User: The target is a bacterial DUF5329 domain-containing protein: MNKLLFIMLSIFSLNLFASTQDEIDHLMSFVAATDCKYERNGTMHNGAEAAEHINKKYEYFFDDIKSTEDFIKYSATKSKMTGKFYKVHCGKKPSIKSRDWLLTELEAYRGAQK
The starting design is a 64-residue minibinder: SELEELIEEAKASGDKAEILDKLDDIYEDILYEAKKSGGEGSEEYLEELEQYFYEIVKEIEANQ

The two are predicted to dock like this:
Amino acid sequence: MNKLLFIMLSIFSLNLFASTQDEIDHLMSFVAATDCKYERNGTMHNGAEAAEHINKKYEYFFDDIKSTEDFIKYSATKSKMTGKFYKVHCGKKPSIKSRDWLLTELEAYRGAQK
Amino acid sequence: SELEELIEEAKASGDKAEILDKLDDIYEDILYEAKKSGGEGSEEYLEELEQYFYEIVKEIEANQ
Repeated sequence: MNKLLFIMLSIFSLNLFASTQDEIDHLMSFVAATDCKYERNGTMHNGAEAAEHINKKYEYFFDDIKSTEDFIKYSATKSKMTGKFYKVHCGKKPSIKSRDWLLTELEAYRGAQK
Repeated sequence: SELEELIEEAKASGDKAEILDKLDDIYEDILYEAKKSGGEGSEEYLEELEQYFYEIVKEIEANQ
């Protein structure tokens, strides 16, 4: 009884963290499914276009990306060429930076894994 | 060159925001293709490309 309780407590203390790849896959699906407009360089894009673009940057920066936060930083934050931050326009709400939009979703995703 | 032709087509395509977005797409497509191809010298090419596009962006932003 007591030794089984120690084993159960040890297993229970092991937290299964979502892999970085699982988190990135989630964010990519989240972007692709959005009804919000994704602004790049002042031009509006739908969710499918945004996801395709983010994926191209992800593939380019793959060797630099060591975390989900790196994925957001390198792939979905701002134009390397223009320096302009990407923004998201959801209905009548004020626009927000793509970085903040994705960090909020990441936080929610991680909370659901607990 | 084919790149210069693509850039001139982009510069003729719309207002400043549309031009910059199209140039950004061209730049990123080149980065993606260079990464796929790999090989020695691609880093130097990408640095020269970055400088080339930076100068074009400066020109466009100054003209509007």
Where do they meet?

Expert: Mainly along the binder's second helix, which lies against target residues from Arg40 to His45 and the target helix bearing His53, Lys56, Lys57, Glu59 and Tyr60. The second and third binder helices also meet the target loop around Met81. All structures and binding outcomes here are computational predictions, not assay results.

User: Do p.Leu31Ala and p.Tyr32Arg make it a weaker binder?

Expert: In the second helix, Leu31 rests on target Tyr60 and Tyr32 hydrogen-bonds to target Glu59. The mutant is predicted to be stronger, in fact, and becomes the working design. Ala31 still touches Tyr60, while Arg32 lies against Glu59 and, despite the like charge, target Lys56. A smaller residue may fit Tyr60 better, or arginine may suit the acidic Glu59.

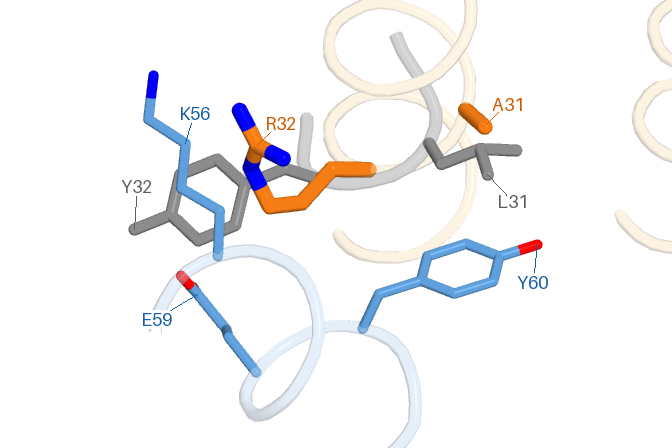
Substitutions p.Tyr32Arg and p.Leu31Ala, old side chains gray and new ones orange, with target Lys56, Glu59 and Tyr60 in blue. These views use one predicted model apiece and draw its polar contacts as dashes; the text follows the consensus of the predictions, so the two can differ.

User: Summarise the binding consequence of p.Glu28Ser, p.Ala31Leu, p.Tyr52Lys and p.Ile60Val.

Expert: Glu28 hydrogen-bonds to target His53 and pairs with target Lys57, and Ala31 touches target Tyr60. Third-helix Tyr52 and Ile60 make no lasting contact. Predicted binding is greatly reduced. Ser28 keeps the hydrogen bond but loses the salt bridge, Leu31 still meets Tyr60, and binder Asp21 leaves target Asn41. The helix may sit less well overall.

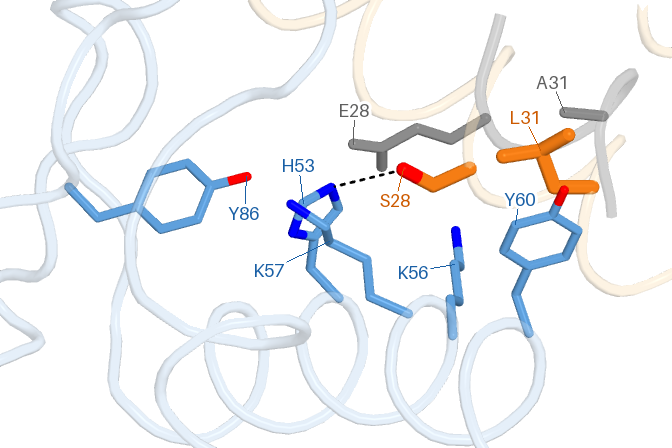
Substitutions p.Glu28Ser and p.Ala31Leu with target His53, Lys56, Lys57 and Tyr60.

User: How would p.Ala17Ser and p.Tyr27Trp change engagement?

Expert: Early in the second helix, Ala17 touches target Gly42 and makes a backbone hydrogen bond to target Thr43. Further along, Tyr27 leans on target Met81. The pair weakens modelled engagement. Ser17 keeps alanine's contacts and Trp27 adds target Tyr60 and Lys80, but binder Glu61 loses a salt bridge to target Lys84, which may offset the gains.

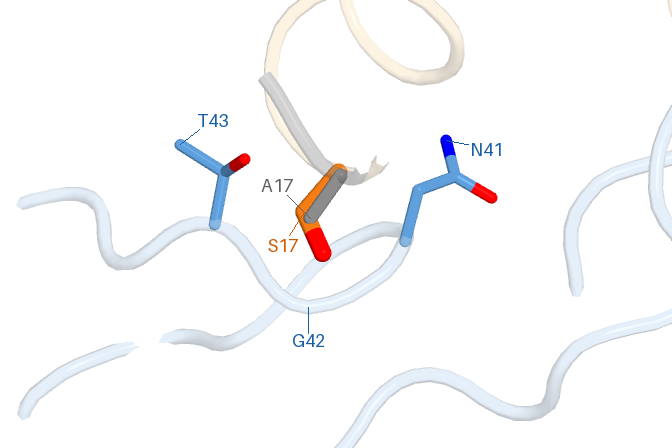
Substitution p.Ala17Ser beside target Asn41, Gly42 and Thr43.

User: Classify the effect of p.Lys16Leu with p.Tyr27Trp: increased, decreased or unchanged binding?

Expert: Lys16, in the second helix, has no steady partner, and Tyr27 touches target Met81. Predicted binding is decreased. Leu16 stays off the target and Trp27 adds target Lys80, but binder Glu28 loses its salt bridge to target Lys57. Tryptophan is common to both setbacks, so it may fit poorly among its present neighbours.

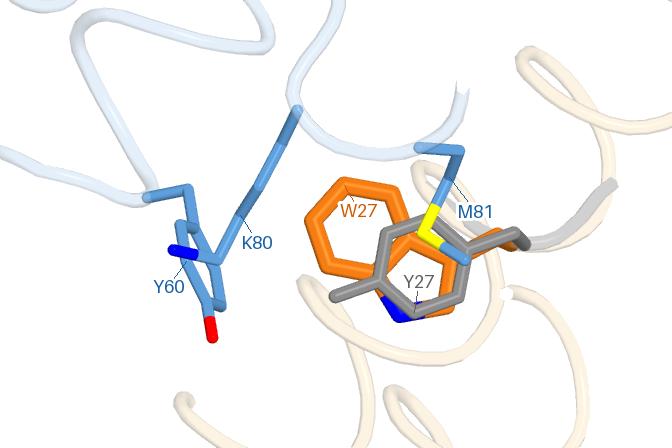
Substitution p.Tyr27Trp with target Tyr60, Lys80 and Met81.

User: If we make p.Ala17Ser and p.Glu48Asn, do we lose affinity?

Expert: Ala17 meets target Gly42 and Thr43, while third-helix Glu48 is off the interface. No, predicted affinity is about the same, and the working design stays. Ser17 repeats alanine's contacts and Asn48 finds none. Serine seems tolerated, plausibly because it is small enough to preserve the backbone bond.

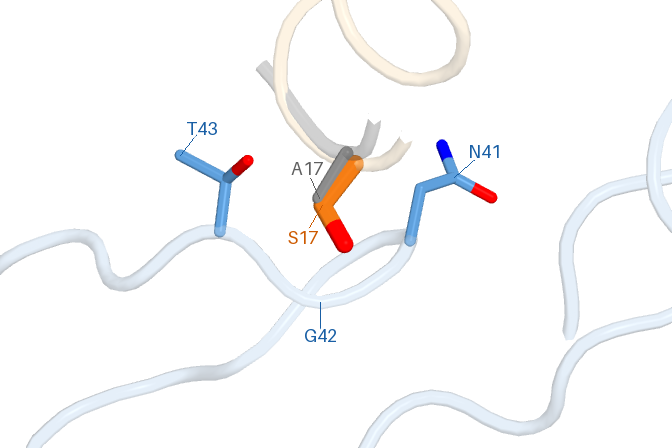
Substitution p.Ala17Ser against target Asn41, Gly42 and Thr43.

User: p.Asp24Glu, p.Glu28Val, p.Gln51Lys and p.Phe53Leu: good idea or bad idea?

Expert: Second-helix Asp24 hydrogen-bonds to target Asn41 and Ser79, and Glu28 engages target His53 and Lys57. In the third helix, Gln51 is free and Phe53 rests on target Met81. Bad idea: predicted binding drops sharply. Glu24 adds bonds to target His53 and Tyr86, Val28 meets target Lys56 and Lys57, Leu53 keeps Met81 and Lys51 stays free. Binder Asp21 loses target Asn41, perhaps displaced by the longer Glu24.

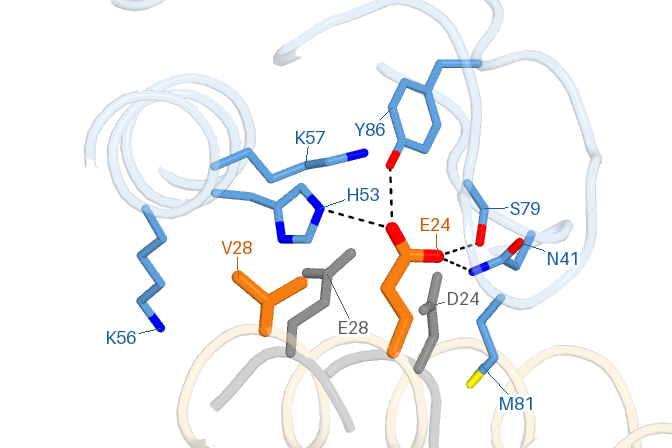
Substitutions p.Asp24Glu and p.Glu28Val with target Asn41, His53, Lys56, Lys57, Ser79 and Tyr86.

User: Would p.Gly14Pro, p.Ala17Ser, p.Glu18Gln and p.Leu46Ile give a weaker binder?

Expert: Gly14 sits in a loop without target contacts, and Ala17 meets target Gly42 and Thr43. Glu18 grazes Thr43, and third-helix Leu46 grazes target Tyr60. Computed binding is stronger, and all four substitutions join the working design. Their contacts are unchanged and do not explain the gain, though proline might stiffen the loop leading into the second helix.

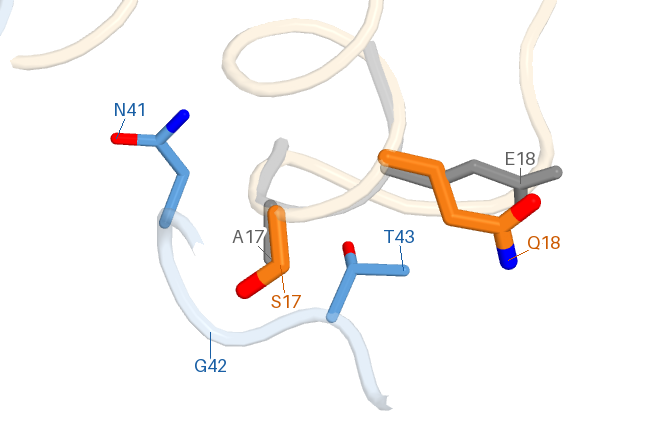
Substitutions p.Ala17Ser and p.Glu18Gln with target Asn41, Gly42 and Thr43.

User: Summarise what p.Tyr27Trp, p.Glu28Val, p.Phe53Leu and p.Tyr54Lys do to binding.

Expert: Tyr27 and Phe53 press on target Met81, which Tyr54 only brushes, and Glu28 bonds to target His53 and Lys57. Predicted binding is enhanced, making this the working design. Trp27 spans target Tyr60, Phe61, Lys80 and Met81, Val28 lies against target Lys56 and Lys57, and Leu53 and Lys54 both meet Met81. Three of these substitutions appeared in losing mutants, so the broader nonpolar packing probably depends on the combination.

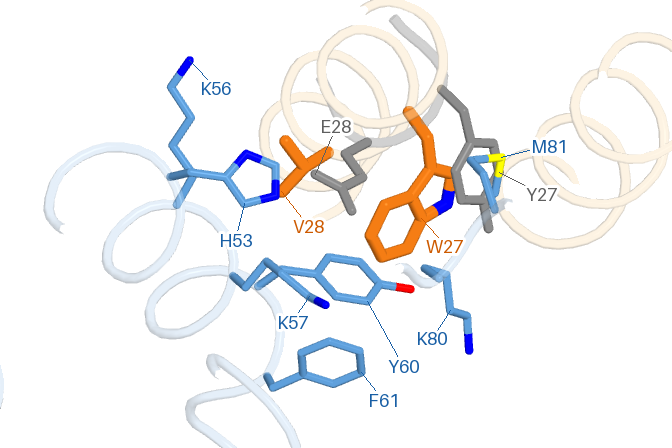
Substitutions p.Tyr27Trp and p.Glu28Val with target Lys56, Lys57, Tyr60, Phe61, Lys80 and Met81.

User: How would p.Val28Asp, p.Arg32Lys, p.Glu50His and p.Lys54Ile change engagement?

Expert: Val28 touches target Lys56 and Lys57, while Arg32 now pairs with target Glu59 and touches Lys56 and Tyr60. Third-helix Glu50 pairs with target Lys80, and Lys54 meets target Met81. Modelled engagement weakens greatly. Asp28 bonds to target His53 and Lys57, Lys32 keeps only Glu59, His50 hydrogen-bonds to the Lys80 backbone, and Ile54 hardly reaches the target. The new polar bonds apparently cannot repay the lost packing.

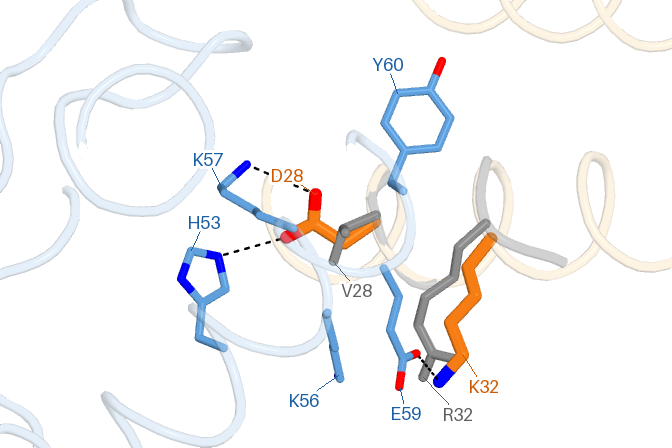
Substitutions p.Val28Asp and p.Arg32Lys with target His53, Lys56, Lys57, Glu59 and Tyr60.

User: Classify the effect on binding of p.Asp24Asn, p.Trp27Val, p.Arg32Glu and p.Glu50Val.

Expert: Asp24 hydrogen-bonds to target Ser79 and the Met81 backbone, and Trp27 bridges the target's helix and loop. Arg32 and Glu50 pair with target Glu59 and Lys80, respectively. Predicted binding is greatly decreased. The mutant cannot be placed reliably, so its contacts are unknown. Losing a large ring and both charge pairs is probably too much at once.

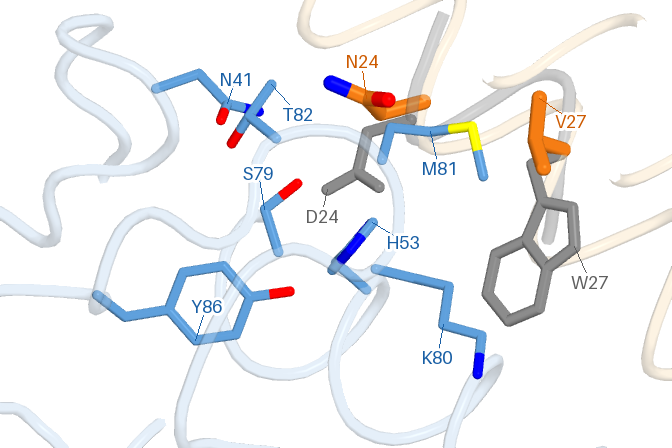
Substitutions p.Asp24Asn and p.Trp27Val, laid onto the working design's pose, with target Asn41, Ser79, Lys80 and Met81.

User: Do we lose affinity with p.Leu20Ala and p.Asp21Gly?

Expert: Second-helix Leu20 touches target Asn41 and Thr82. Asp21 pairs with target Arg40 and hydrogen-bonds to target Asn41 and His45. Yes, predicted affinity falls steeply. Ala20 and Gly21 only skim the surface, and binder Ser17 loses its contacts too. The removed side chains likely anchor this end, and glycine may also loosen the helix.

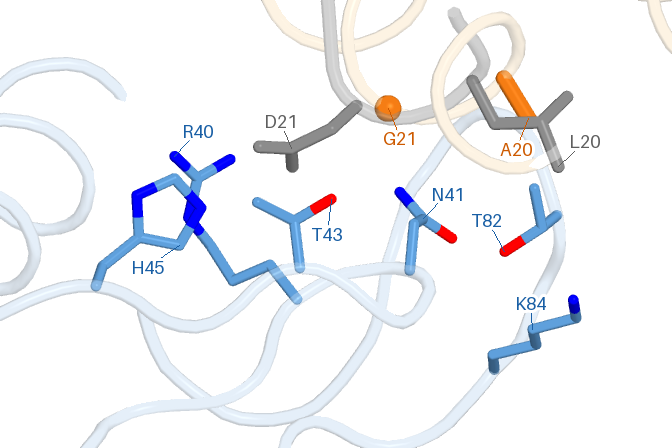
Substitutions p.Asp21Gly and p.Leu20Ala with target Arg40, Asn41, Thr43, His45 and Thr82.

User: p.Gln18Asn and p.Arg32Glu: good or bad for binding?

Expert: Gln18 grazes target Thr43, and Arg32 pairs with target Glu59 while touching Lys56 and Tyr60. Bad: computed binding drops. Asn18 still grazes Thr43, but Glu32 leaves Tyr60 and puts its negative charge beside Glu59. Repulsion replacing attraction is the likely cause.

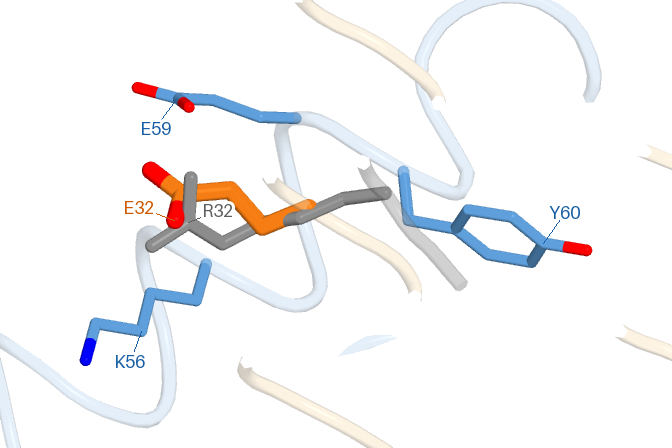
Substitution p.Arg32Glu with target Lys56, Glu59 and Tyr60.

User: I wonder whether p.Ser17His, p.Ala31Val, p.Leu53Val and p.Lys54Glu weaken the binder.

Expert: Ser17 hydrogen-bonds to target Asn41 and Thr43, Ala31 touches target Tyr60, and Leu53 and Lys54 meet target Met81. Yes, it is predicted to be much weaker. His17 touches target Gly42 but loses both bonds, suggesting it is too bulky. Val31, Val53 and Glu54 keep their partners, although binder Asp24 loses its bond to Met81.

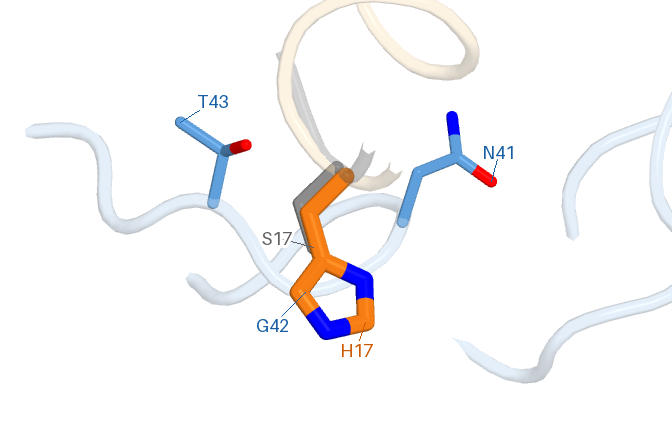
Substitution p.Ser17His with target Asn41, Gly42 and Thr43.

User: Summarise the consequence of p.Ala31Met, p.Arg32His, p.Ile46Met and p.Glu50Ile.

Expert: Ala31, Arg32 and Ile46 gather around target Tyr60. Arg32 also pairs with target Glu59, and Glu50 with target Lys80. Expected binding is greatly reduced. Met31 retains Tyr60, Met46 merely brushes it, His32 hydrogen-bonds to Glu59, and Ile50 lies on target Lys80 and Met81. Losing both salt bridges may be responsible, as may crowding at position 31.

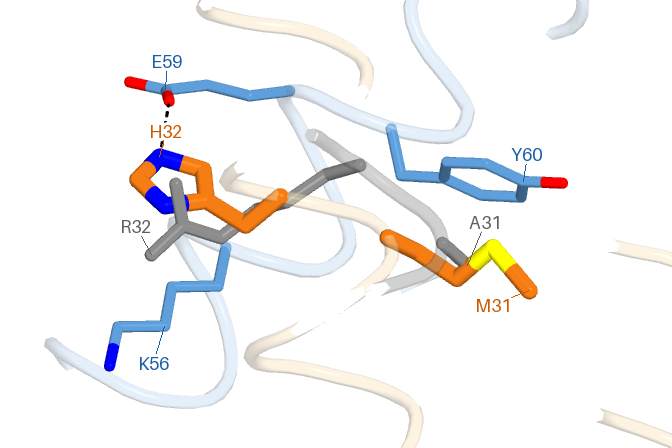
Substitutions p.Arg32His and p.Ala31Met with target Lys56, Glu59 and Tyr60.

User: How would p.Glu8Ala and p.Asp29Asn affect engagement?

Expert: First-helix Glu8 is off the interface, and second-helix Asp29 forms a salt bridge with target Lys56. Modelled engagement is essentially unchanged, and the working design stays. Ala8 remains free, while Asn29 hydrogen-bonds to Lys56, which seems an adequate replacement.

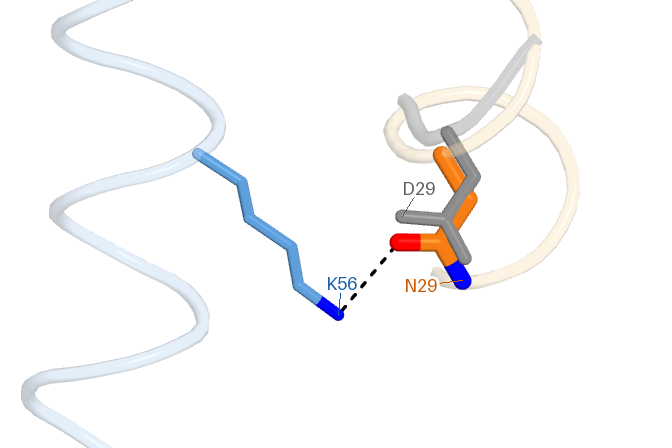
Substitution p.Asp29Asn with target Lys56.

User: Is binding increased, decreased or unchanged by p.Ser17Thr, p.Asp24Thr, p.Asp25Gln and p.Val28Asp?

Expert: Ser17 holds target Asn41 to Thr43, and Asp24 holds target Ser79 and Met81. Asp25 bonds to target Arg40 and His53, and Val28 touches target Lys56 and Lys57. Predicted binding is sharply decreased. No dependable arrangement emerges, possibly because several polar anchors along the second helix change together.

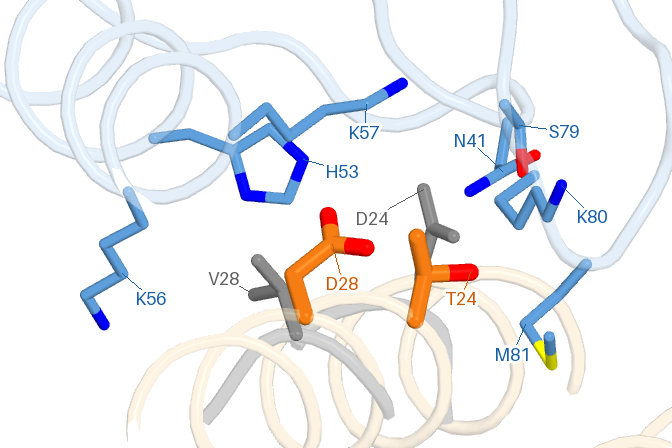
Substitutions p.Asp24Thr and p.Val28Asp, laid onto the working design's pose, with target His53, Lys56, Lys57, Ser79 and Met81.

User: If we make p.Ile19Arg and p.Asn63Ala, do we lose affinity?

Expert: Neither second-helix Ile19 nor Asn63, in the binder's tail, has a lasting target contact. No, predicted affinity is roughly kept, and neither substitution is adopted. Arg19 and Ala63 also stay off the target, which probably explains it.

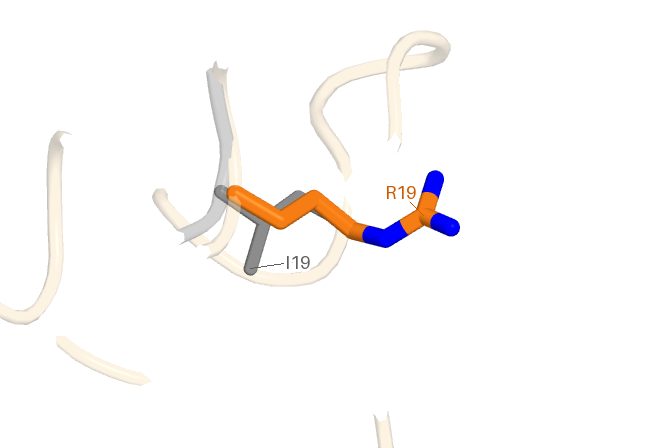
Substitution p.Ile19Arg, with no target residue near enough to draw.

User: Which design is best overall?

Expert: The working design, predicted to bind far better than the start and with a confidently modelled interface. It carries p.Gly14Pro, p.Ala17Ser, p.Glu18Gln, p.Tyr27Trp, p.Glu28Val, p.Leu31Ala, p.Tyr32Arg, p.Leu46Ile, p.Phe53Leu and p.Tyr54Lys.

Its sequence is: SELEELIEEAKASPDKSQILDKLDDIWVDIAREAKKSGGEGSEEYIEELEQYLKEIVKEIEANQ

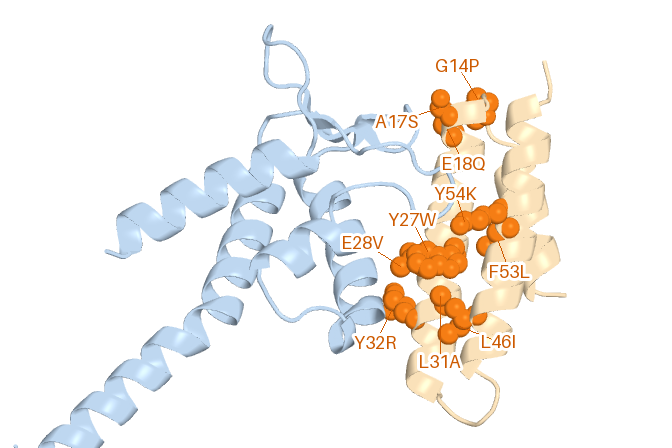
The final complex, target pale blue and binder pale orange, with side chains that differ from the start as orange spheres.

User: What does this target want from a binder?

Expert: The predictions favor a second helix with a small residue at 17 beside target Gly42, leucine at 20, and aspartates at 21, 24 and 25 bonding to the target around Arg40, His53 and Ser79. They favor nonpolar packing from Trp27 and Val28, combined with Leu53 and Lys54 against target Met81; tryptophan did not help in mutants lacking those partners. They also favor small Ala31 on target Tyr60, Arg32 opposite target Glu59, and Glu50 opposite target Lys80.

They disfavor bulk at 17 or 31, trimming 20 and 21, replacing Asp24 or Glu50, aspartate at 28 and glutamate at 32. Because the substitutions came in groups, each preference remains an inference.